# A minibinder against psyllid dynein light chain

Target sequence, dynein light chain from Psyllidae: MGPKKGKGGAPPPPPEENYLKAENKVALIKETTMEKDMQETAVNAAKEGLEKYNIEREVAGHVKQHFDNTYGPYWQCTVGRNFGSYVSYDDFYTYFYLGKVAILLYKNGTNG

Starting binder, 68 residues: MRTVRITLDAPLPEGGPVKVLAIDPDRRELDQTATIKNNSFDVTLLDDGDGVRVLARFPDKRLLVVQI

Structure prediction before any mutation:
């Protein structure tokens, strides 16, 4: 009785579950100052980041870069299952979930 | 319902109102306001559950996210 999926000498270690790749990415908007269109852009950019990347920092970078390109510079983004954050913002922020992934996206110039 | 006190090492702006959203692990939410004193503010939680997230918006456009 052995695994039927892999071939090799030593059995590979079990893969860690990556919550970024879990299915069922229901969007839940918890707090936002954004208008409807901007909020939808944030959700879509985050979904794209989660499809492309396996690391929270890279997902956050994708969202930030999309917003910098679309709405002008100085966006900041944090992605994680659980994180602490203490930031200043100018006019816009949103804090939302995609499944178990929490996203904080906010605009702050060089102050932050 | 329970009350917990959040204290940070970083300076918090004194006063209020601080807009606070407590989000429990089952995604239930409790909106409330708080006042900062001694780098602390109190948050009311719906029950004794662990893993509650707190989003606090301060009057000077700062935003805090923590887990209790």
């Amino acid at each position: 009785m052995g695994p039927k999926k892999g071939k090799g000498g030593a059995p590979p270690p079990p893969p860690e579950e990556n919550y970024l790749k879990a299915e069922n990415k229901v969007a839940l908007i918890k707090e936002t100052t954004m208008e409807k269109d901007m909020q939808e852009t944030a959700v879509n950019a985050a979904k794209e980041g989660l499809e492309k990347y396996n690391i929270e920092r890279e997902v956050a970078g994708h969202v930030k870069q999309h917003f910098d390109n679309t709405y002008g510079p100085y966006w900041q983004c944090t992605v994680g299952r659980n994180f602490g954050s203490y930031v200043s913002y100018d006019d816009f922020y949103t804090y939302f979930y995609l499944g178990k992934v929490a996203i904080l996206l906010y605009k702050n110039g060089t102050n932050g | 319902m329970r009350t917990v006190r959040i204290t940070l090492d970083a300076p918090l702006p004194e006063g209020g109102p601080v807009k606070v959203l407590a989000i429990d692990p089952d995604r239930r939410e409790l909106d409330q306001t708080a006042t900062i004193k001694n780098n602390s503010f109190d948050v009311t939680l719906l029950d004794d559950g662990d893993g509650v997230r707190v989003l606090a918006r301060f009057p000077d456009k700062r935003l805090l996210v923590v887990q209790i």

The site lay along the target segment from Asn82 to Tyr89. Binder strand 6 ran beside it, forming backbone hydrogen bonds with target Ser85, Val87 and Tyr89. Target Tyr86, Tyr93, Tyr95 and Tyr97 offered aromatic surface, while Lys30 and Glu31 supplied charge nearby.

All structures and binding outcomes here were computed, not measured. Each design made replacements in the best binder so far, called the parent sequence, and was compared with it.

## Binder strands 5 and 6

Per the model, replacing phenylalanine 58 with tyrosine and lysine 61 with serine probably lowered affinity. Binder Phe58 had rested against target Tyr86, while Lys61 lay along target Tyr89 and paired with its backbone. The new design could not be placed reliably. An added hydroxyl or a shortened side chain might have disturbed this region, but their effects could not be separated.

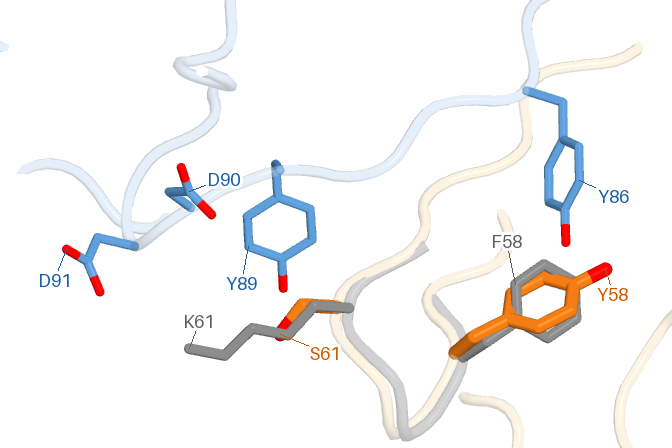
Lysine 61 to serine and phenylalanine 58 to tyrosine, with old side chains in gray, new ones in orange, and target residues, including Tyr86 and Tyr89, in blue. Throughout, dashed lines are the polar contacts of just the one model drawn; the description keeps to bonds found in a majority of the models.

Changing valine 65 to tyrosine produced looser predicted binding than the parent sequence. Valine had fitted against target Phe83, Ser85 and Tyr95 within the paired strand. No dependable complex emerged with tyrosine, whose ring was plausibly too bulky there.

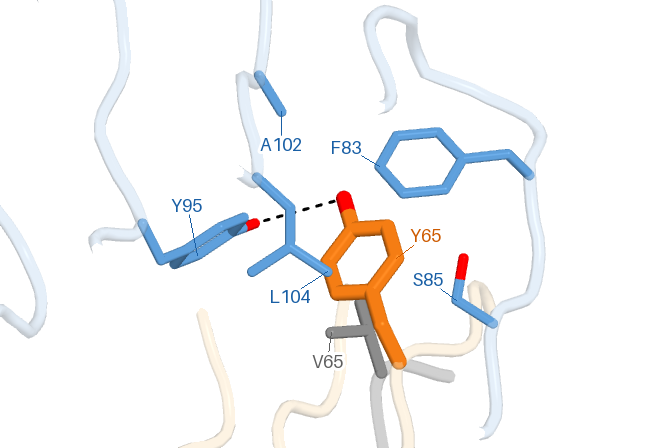
Valine 65 to tyrosine, beside target Phe83, Ser85 and Tyr95.

Following the replacement of phenylalanine 58 by asparagine, modelled binding was greatly reduced, and the binder's position became uncertain. A small polar amide probably could not stand in for the ring, either against target Tyr86 or within the binder's own fold.

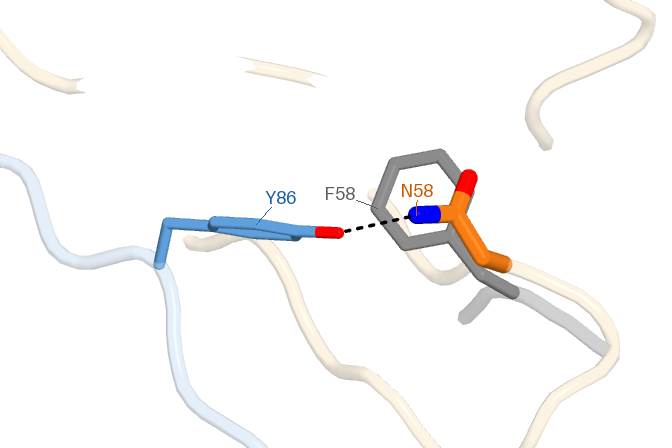
Phenylalanine 58 to asparagine, near target Tyr86.

Changing arginine 53 and valine 65 both to leucine left predicted target engagement comparable to that of the parent sequence. Binder Arg53 had hydrogen bonded to target Tyr97 and the Arg81 backbone, whereas leucine only grazed that area. Leu65 retained valine's contacts. The arginine's bonds therefore seemed dispensable, although the two replacements might have offset each other. None of these replacements was kept.

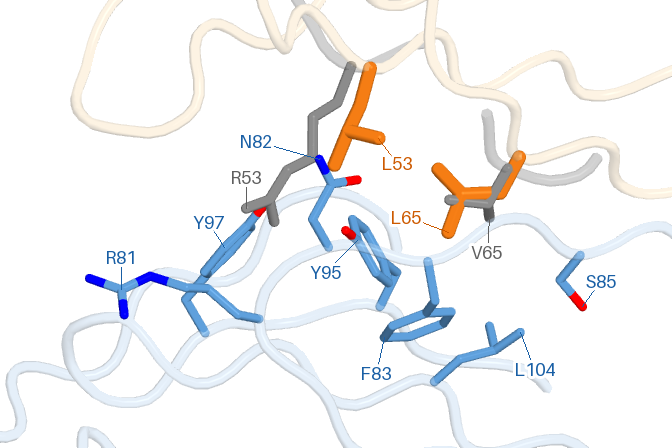
Valine 65 and arginine 53 to leucine, among target Arg81, Phe83, Ser85, Tyr95 and Tyr97.

## The polar rim

The glutamate 29 to aspartate variant had a higher estimated affinity than the parent sequence. The shorter acid kept the salt bridge to target Lys30 but no longer lay against its side chain. Binder Leu21 reached target Glu31, while several other contacts lapsed. These changes did not clearly explain the gain. Asp29 was carried forward.

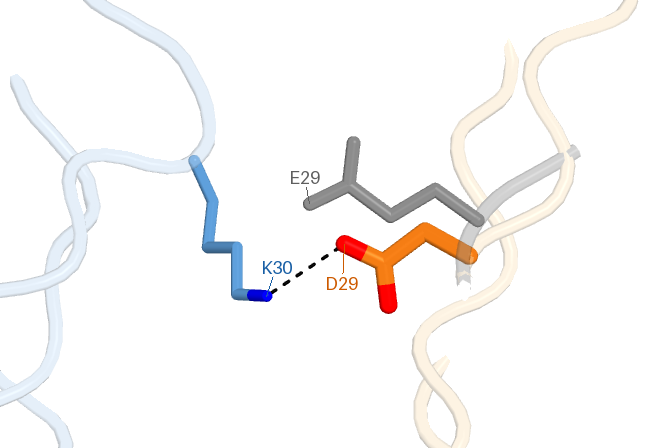
Glutamate 29 to aspartate, facing target Lys30.

Per the model, changing glutamine 67 to asparagine probably did not alter affinity. Both amides hydrogen bonded to target Asn82, suggesting that either length could reach. The parent sequence kept its glutamine.

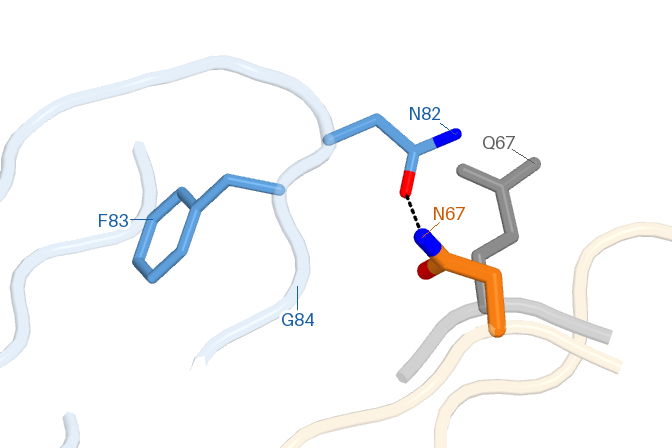
Glutamine 67 to asparagine, near target Asn82, Phe83 and Gly84.

## The tyrosine-lined surface and the loop after strand 2

Changing arginine 57 to isoleucine and leucine 63 to methionine produced tighter computed binding than the parent sequence. Ile57 kept the contact with target Tyr93 but gave up Tyr89. Met63 preserved the backbone bond to target Val87 and the contacts with Tyr89 and Tyr93, and also touched Val87, Leu104 and Tyr106. Its long, flexible side chain may have filled this hydrophobic patch better.

The binder also settled differently, bringing Leu21 against target Tyr95 and letting the Ala22 backbone hydrogen bond to that residue. Neither replacement could be credited alone, and both entered the parent sequence.

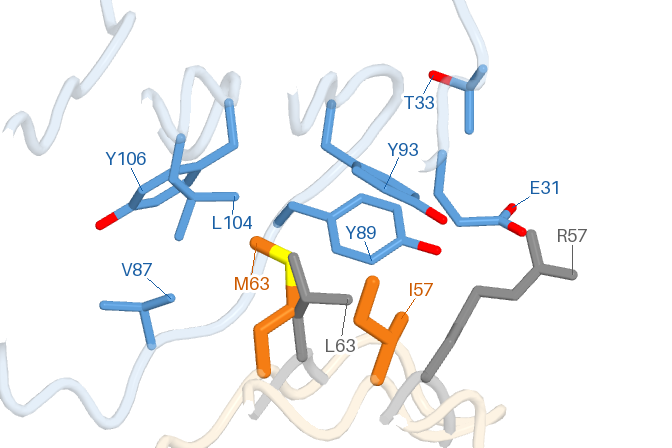
Leucine 63 to methionine and arginine 57 to isoleucine, with target Val87, Tyr89, Tyr93, Leu104 and Tyr106.

Following the replacements arginine 27 to phenylalanine, arginine 62 to threonine and methionine 63 to leucine, predicted binding was sharply reduced. Binder Arg27 had lacked a consistent partner, whereas Phe27 met target Leu28, Tyr97 and Lys100. However, Thr62 lacked arginine's hydrogen bond to target Tyr86, and Leu63 did not reach target Tyr106. The binder moved, and its Leu21 and Ala22 lost their hold on target Tyr95.

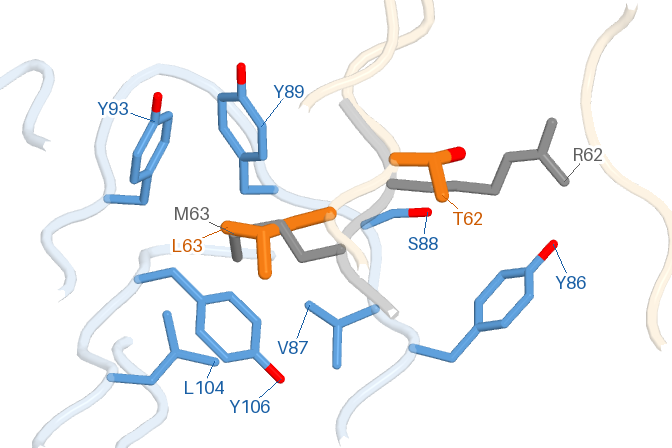
Methionine 63 to leucine and arginine 62 to threonine, with target Tyr86, Val87, Tyr89 and Tyr106.

The effect of arginine 27 to phenylalanine alone was a reduction in modelled target engagement. Phe27 made only a backbone hydrogen bond, to target Lys30. Again the binder moved, and Leu21 and Ala22 let go of target Tyr95. The ring may have favored a poorer docking arrangement, and the steeper fall in the preceding design suggested an extra cost at position 62, 63 or both.

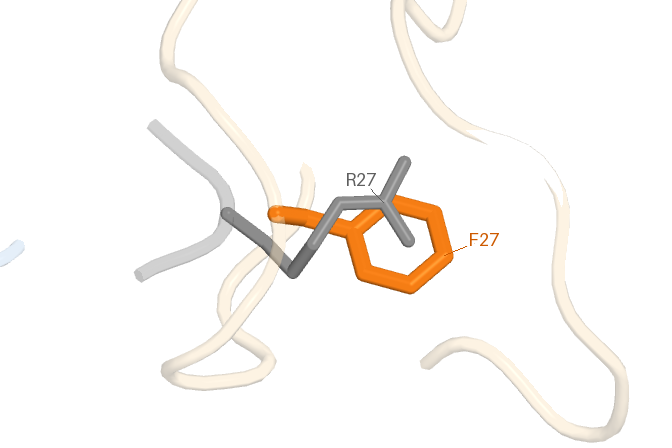
Arginine 27 to phenylalanine, with the old binder overlaid on the new pose and no target residue near enough to draw.

With alanine 10 changed to tryptophan, proline 25 to tyrosine and arginine 28 to aspartate, estimated affinity was far below that of the parent sequence. Trp10 leaned on target Tyr86, which alanine had only brushed. But Tyr25 kept only target Lys100, losing Tyr97, and Asp28 abandoned arginine's contacts with target Leu28 and Tyr97. The binder shifted, once more breaking the Leu21 and Ala22 contacts with target Tyr95. An added aromatic contact apparently could not compensate for an unseated loop.

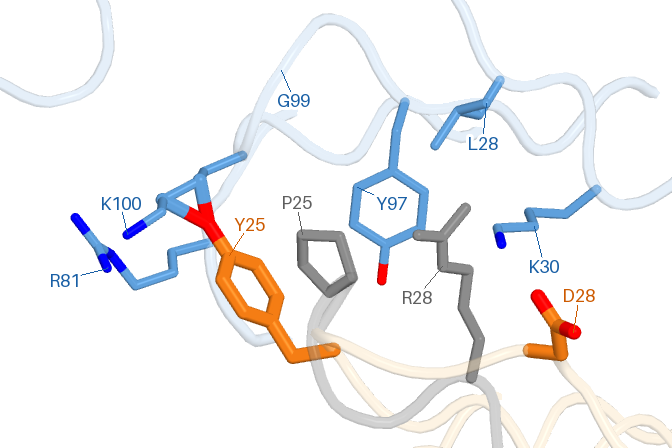
Proline 25 to tyrosine and arginine 28 to aspartate, near target Leu28, Tyr97 and Lys100.

Per the model, changing lysine 61 to glycine and methionine 63 to serine probably lowered affinity severely. No trustworthy arrangement was found. Binder Lys61 had engaged target Tyr89 and the Asp90 backbone, and Met63 had covered the adjoining hydrophobic patch. Trimming both likely removed packing and loosened the strand, since glycine is very flexible. The parent sequence remained unchanged.

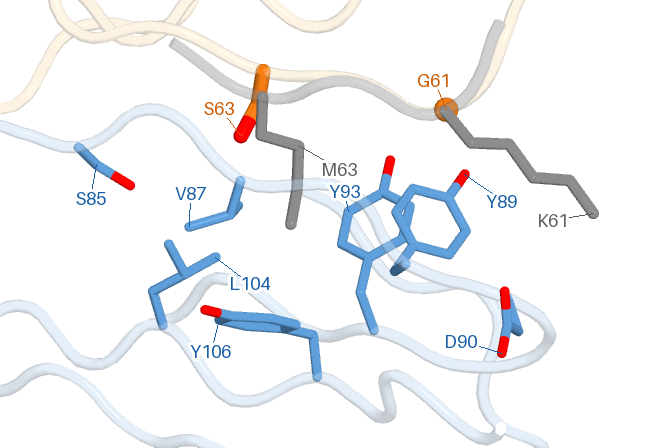
Methionine 63 to serine and lysine 61 to glycine, with target Val87, Tyr89, Asp90 and Tyr106.

## Around target Asn82 and Tyr86

Changing arginine 53 to glutamate and leucine 64 to lysine gave predicted binding about equivalent to that of the parent sequence. Glu53 hydrogen bonded to target Asn82, as arginine now did, and Lys64 still lay against target Tyr86. The tolerance made chemical sense: an amide can partner either charge, and lysine's hydrocarbon stem can cover a ring. Neither replacement was retained.

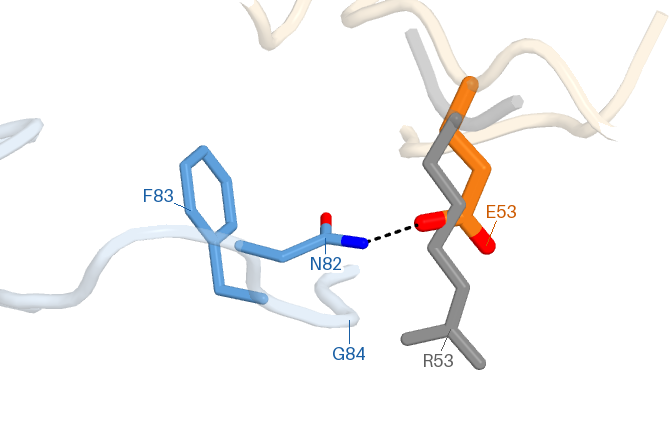
Arginine 53 to glutamate, beside target Asn82, Phe83 and Gly84.

Following the replacements arginine 28 to isoleucine, arginine 53 to aspartate and leucine 55 to proline, computed binding fell steeply, and no credible complex formed. In the parent sequence, Arg28 had touched target Leu28 and Tyr97, Arg53 had bonded to target Asn82, and Leu55 had covered target Tyr95 and Leu104. Proline, which lacks a backbone NH and disrupts strands, was the likeliest cause, though it was not tested alone.

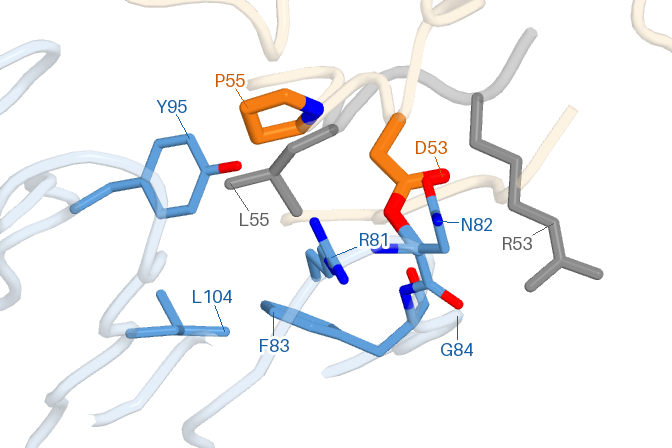
Arginine 53 to aspartate and leucine 55 to proline, with target Asn82, Tyr95 and Leu104.

Changing leucine 64 to valine improved predicted target engagement relative to the parent sequence. Both side chains rested on target Tyr86, so the contacts offered no explanation. Valine's strong preference for β-strands may have steadied strand 6. Val64 was adopted.

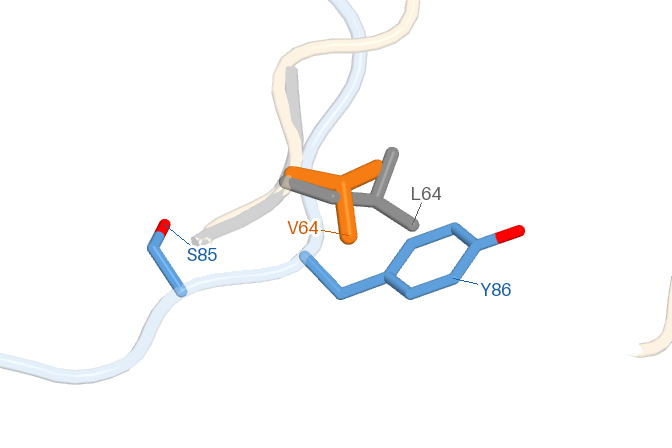
Leucine 64 to valine, next to target Ser85 and Tyr86.

## Along target Phe83 to Ser85

The variant combining lysine 19 to arginine, isoleucine 23 to leucine and valine 65 to threonine had a higher estimated affinity than the parent sequence. Arg19 preserved the salt bridge to target Glu31. Leu23 stayed on target Phe83 and exchanged Arg81 for Asn82 and Tyr95, while binder Pro25 gained target Val101 and Ala102. Thr65, shaped like valine but bearing a hydroxyl, kept the strand pairing and added hydrogen bonds to the backbone of target Phe83 and Ser85. The credit could not be divided, and all three were carried forward.

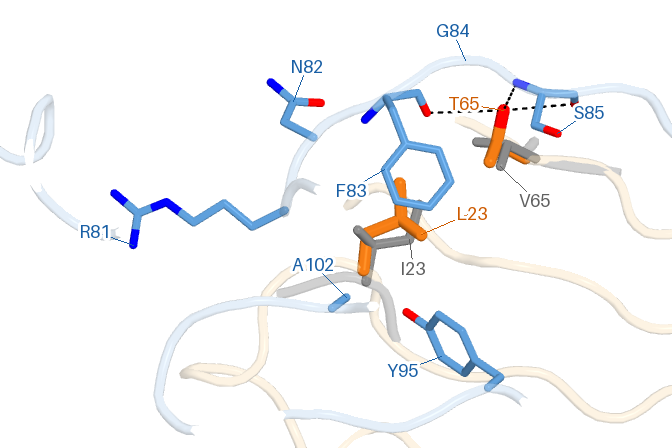
Isoleucine 23 to leucine and valine 65 to threonine, with target Asn82, Phe83, Ser85 and Tyr95.

Per the model, changing threonine 65 to leucine probably lowered affinity greatly. Leucine maintained the backbone pairing and touched target Phe83 and Ser85, but could not make the hydroxyl's bonds. Binder Pro25 also withdrew from target Val101 and Ala102. Leucine had seemed acceptable earlier in place of valine, which has no hydroxyl either, so the loss probably reflected threonine's polar contribution.

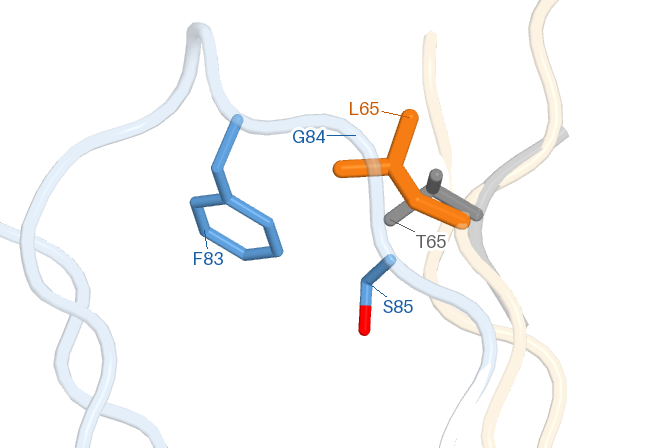
Threonine 65 to leucine, alongside target Phe83, Gly84 and Ser85.

Changing proline 25 to isoleucine, aspartate 31 to tryptophan and threonine 65 to tyrosine produced much looser predicted binding than the parent sequence, with no reliable placement. The replacements removed the proline nestled against target Tyr97 and Lys100 to Ala102, the acid paired with target Lys30, and threonine's well-placed hydroxyl. Tyr65 had already fared poorly alone, but any of the three could have contributed. None was kept.

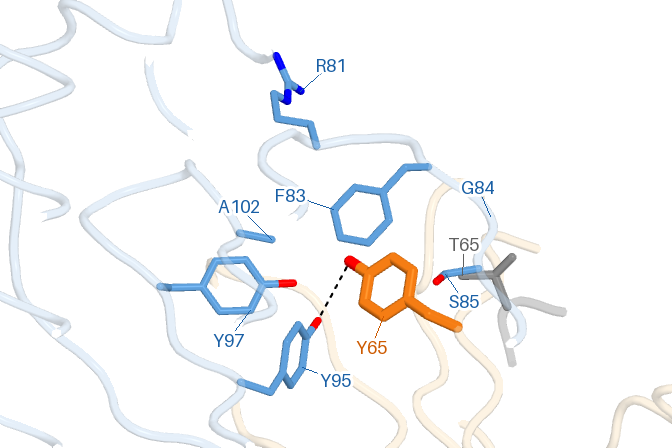
Threonine 65 to tyrosine, among target Phe83, Gly84, Ser85 and Tyr95.

## What the target asked of a binder

The best design carried Arg19, Leu23, Asp29, Ile57, Met63, Val64 and Thr65. Its interface was modelled with confidence, and its predicted binding far exceeded that of the starting binder.

Final sequence: MRTVRITLDAPLPEGGPVRVLALDPDRRDLDQTATIKNNSFDVTLLDDGDGVRVLAIFPDKRMVTVQI

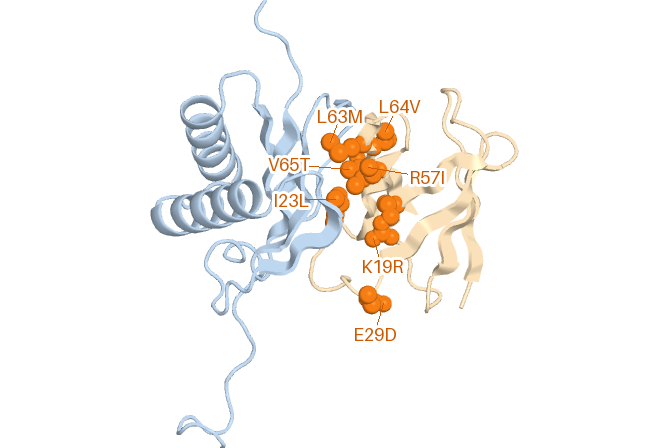
The final complex, with the target in pale blue, the binder in pale orange, and side chains that differ from the start as orange spheres.

The predictions favored a strand paired with target Ser85, Val87 and Tyr89 through binder positions 65, 63 and 61. Its preferred side chains were a small hydroxyl-bearing threonine at 65, a long hydrophobic methionine at 63 and a lysine at 61 lying along target Tyr89. Binder Arg62 and the β-branched Val64 flanked target Tyr86.

Beside that strand, the favored design placed aliphatic residues at 21, 23, 55 and 57 over the target's aromatic surface, with the Ala22 backbone bonded to target Tyr95 and Tyr97. Binder Pro25 and Arg28 seated the loop on target Tyr97, and binder Arg19, Asp26 and Asp31 complemented target Glu31, Lys100 and Lys30, respectively. Aspartate was preferred to glutamate at 29, while positions 53 and 67 appeared more forgiving.

The predictions argued against bulky residues at 65, phenylalanine at 27 and asparagine in place of Phe58. Less conclusively, they disfavored proline within strand 5, tiny side chains at 61 and 63, and loop replacements that pulled binder Leu21 and Ala22 away from target Tyr95, even when new contacts formed elsewhere.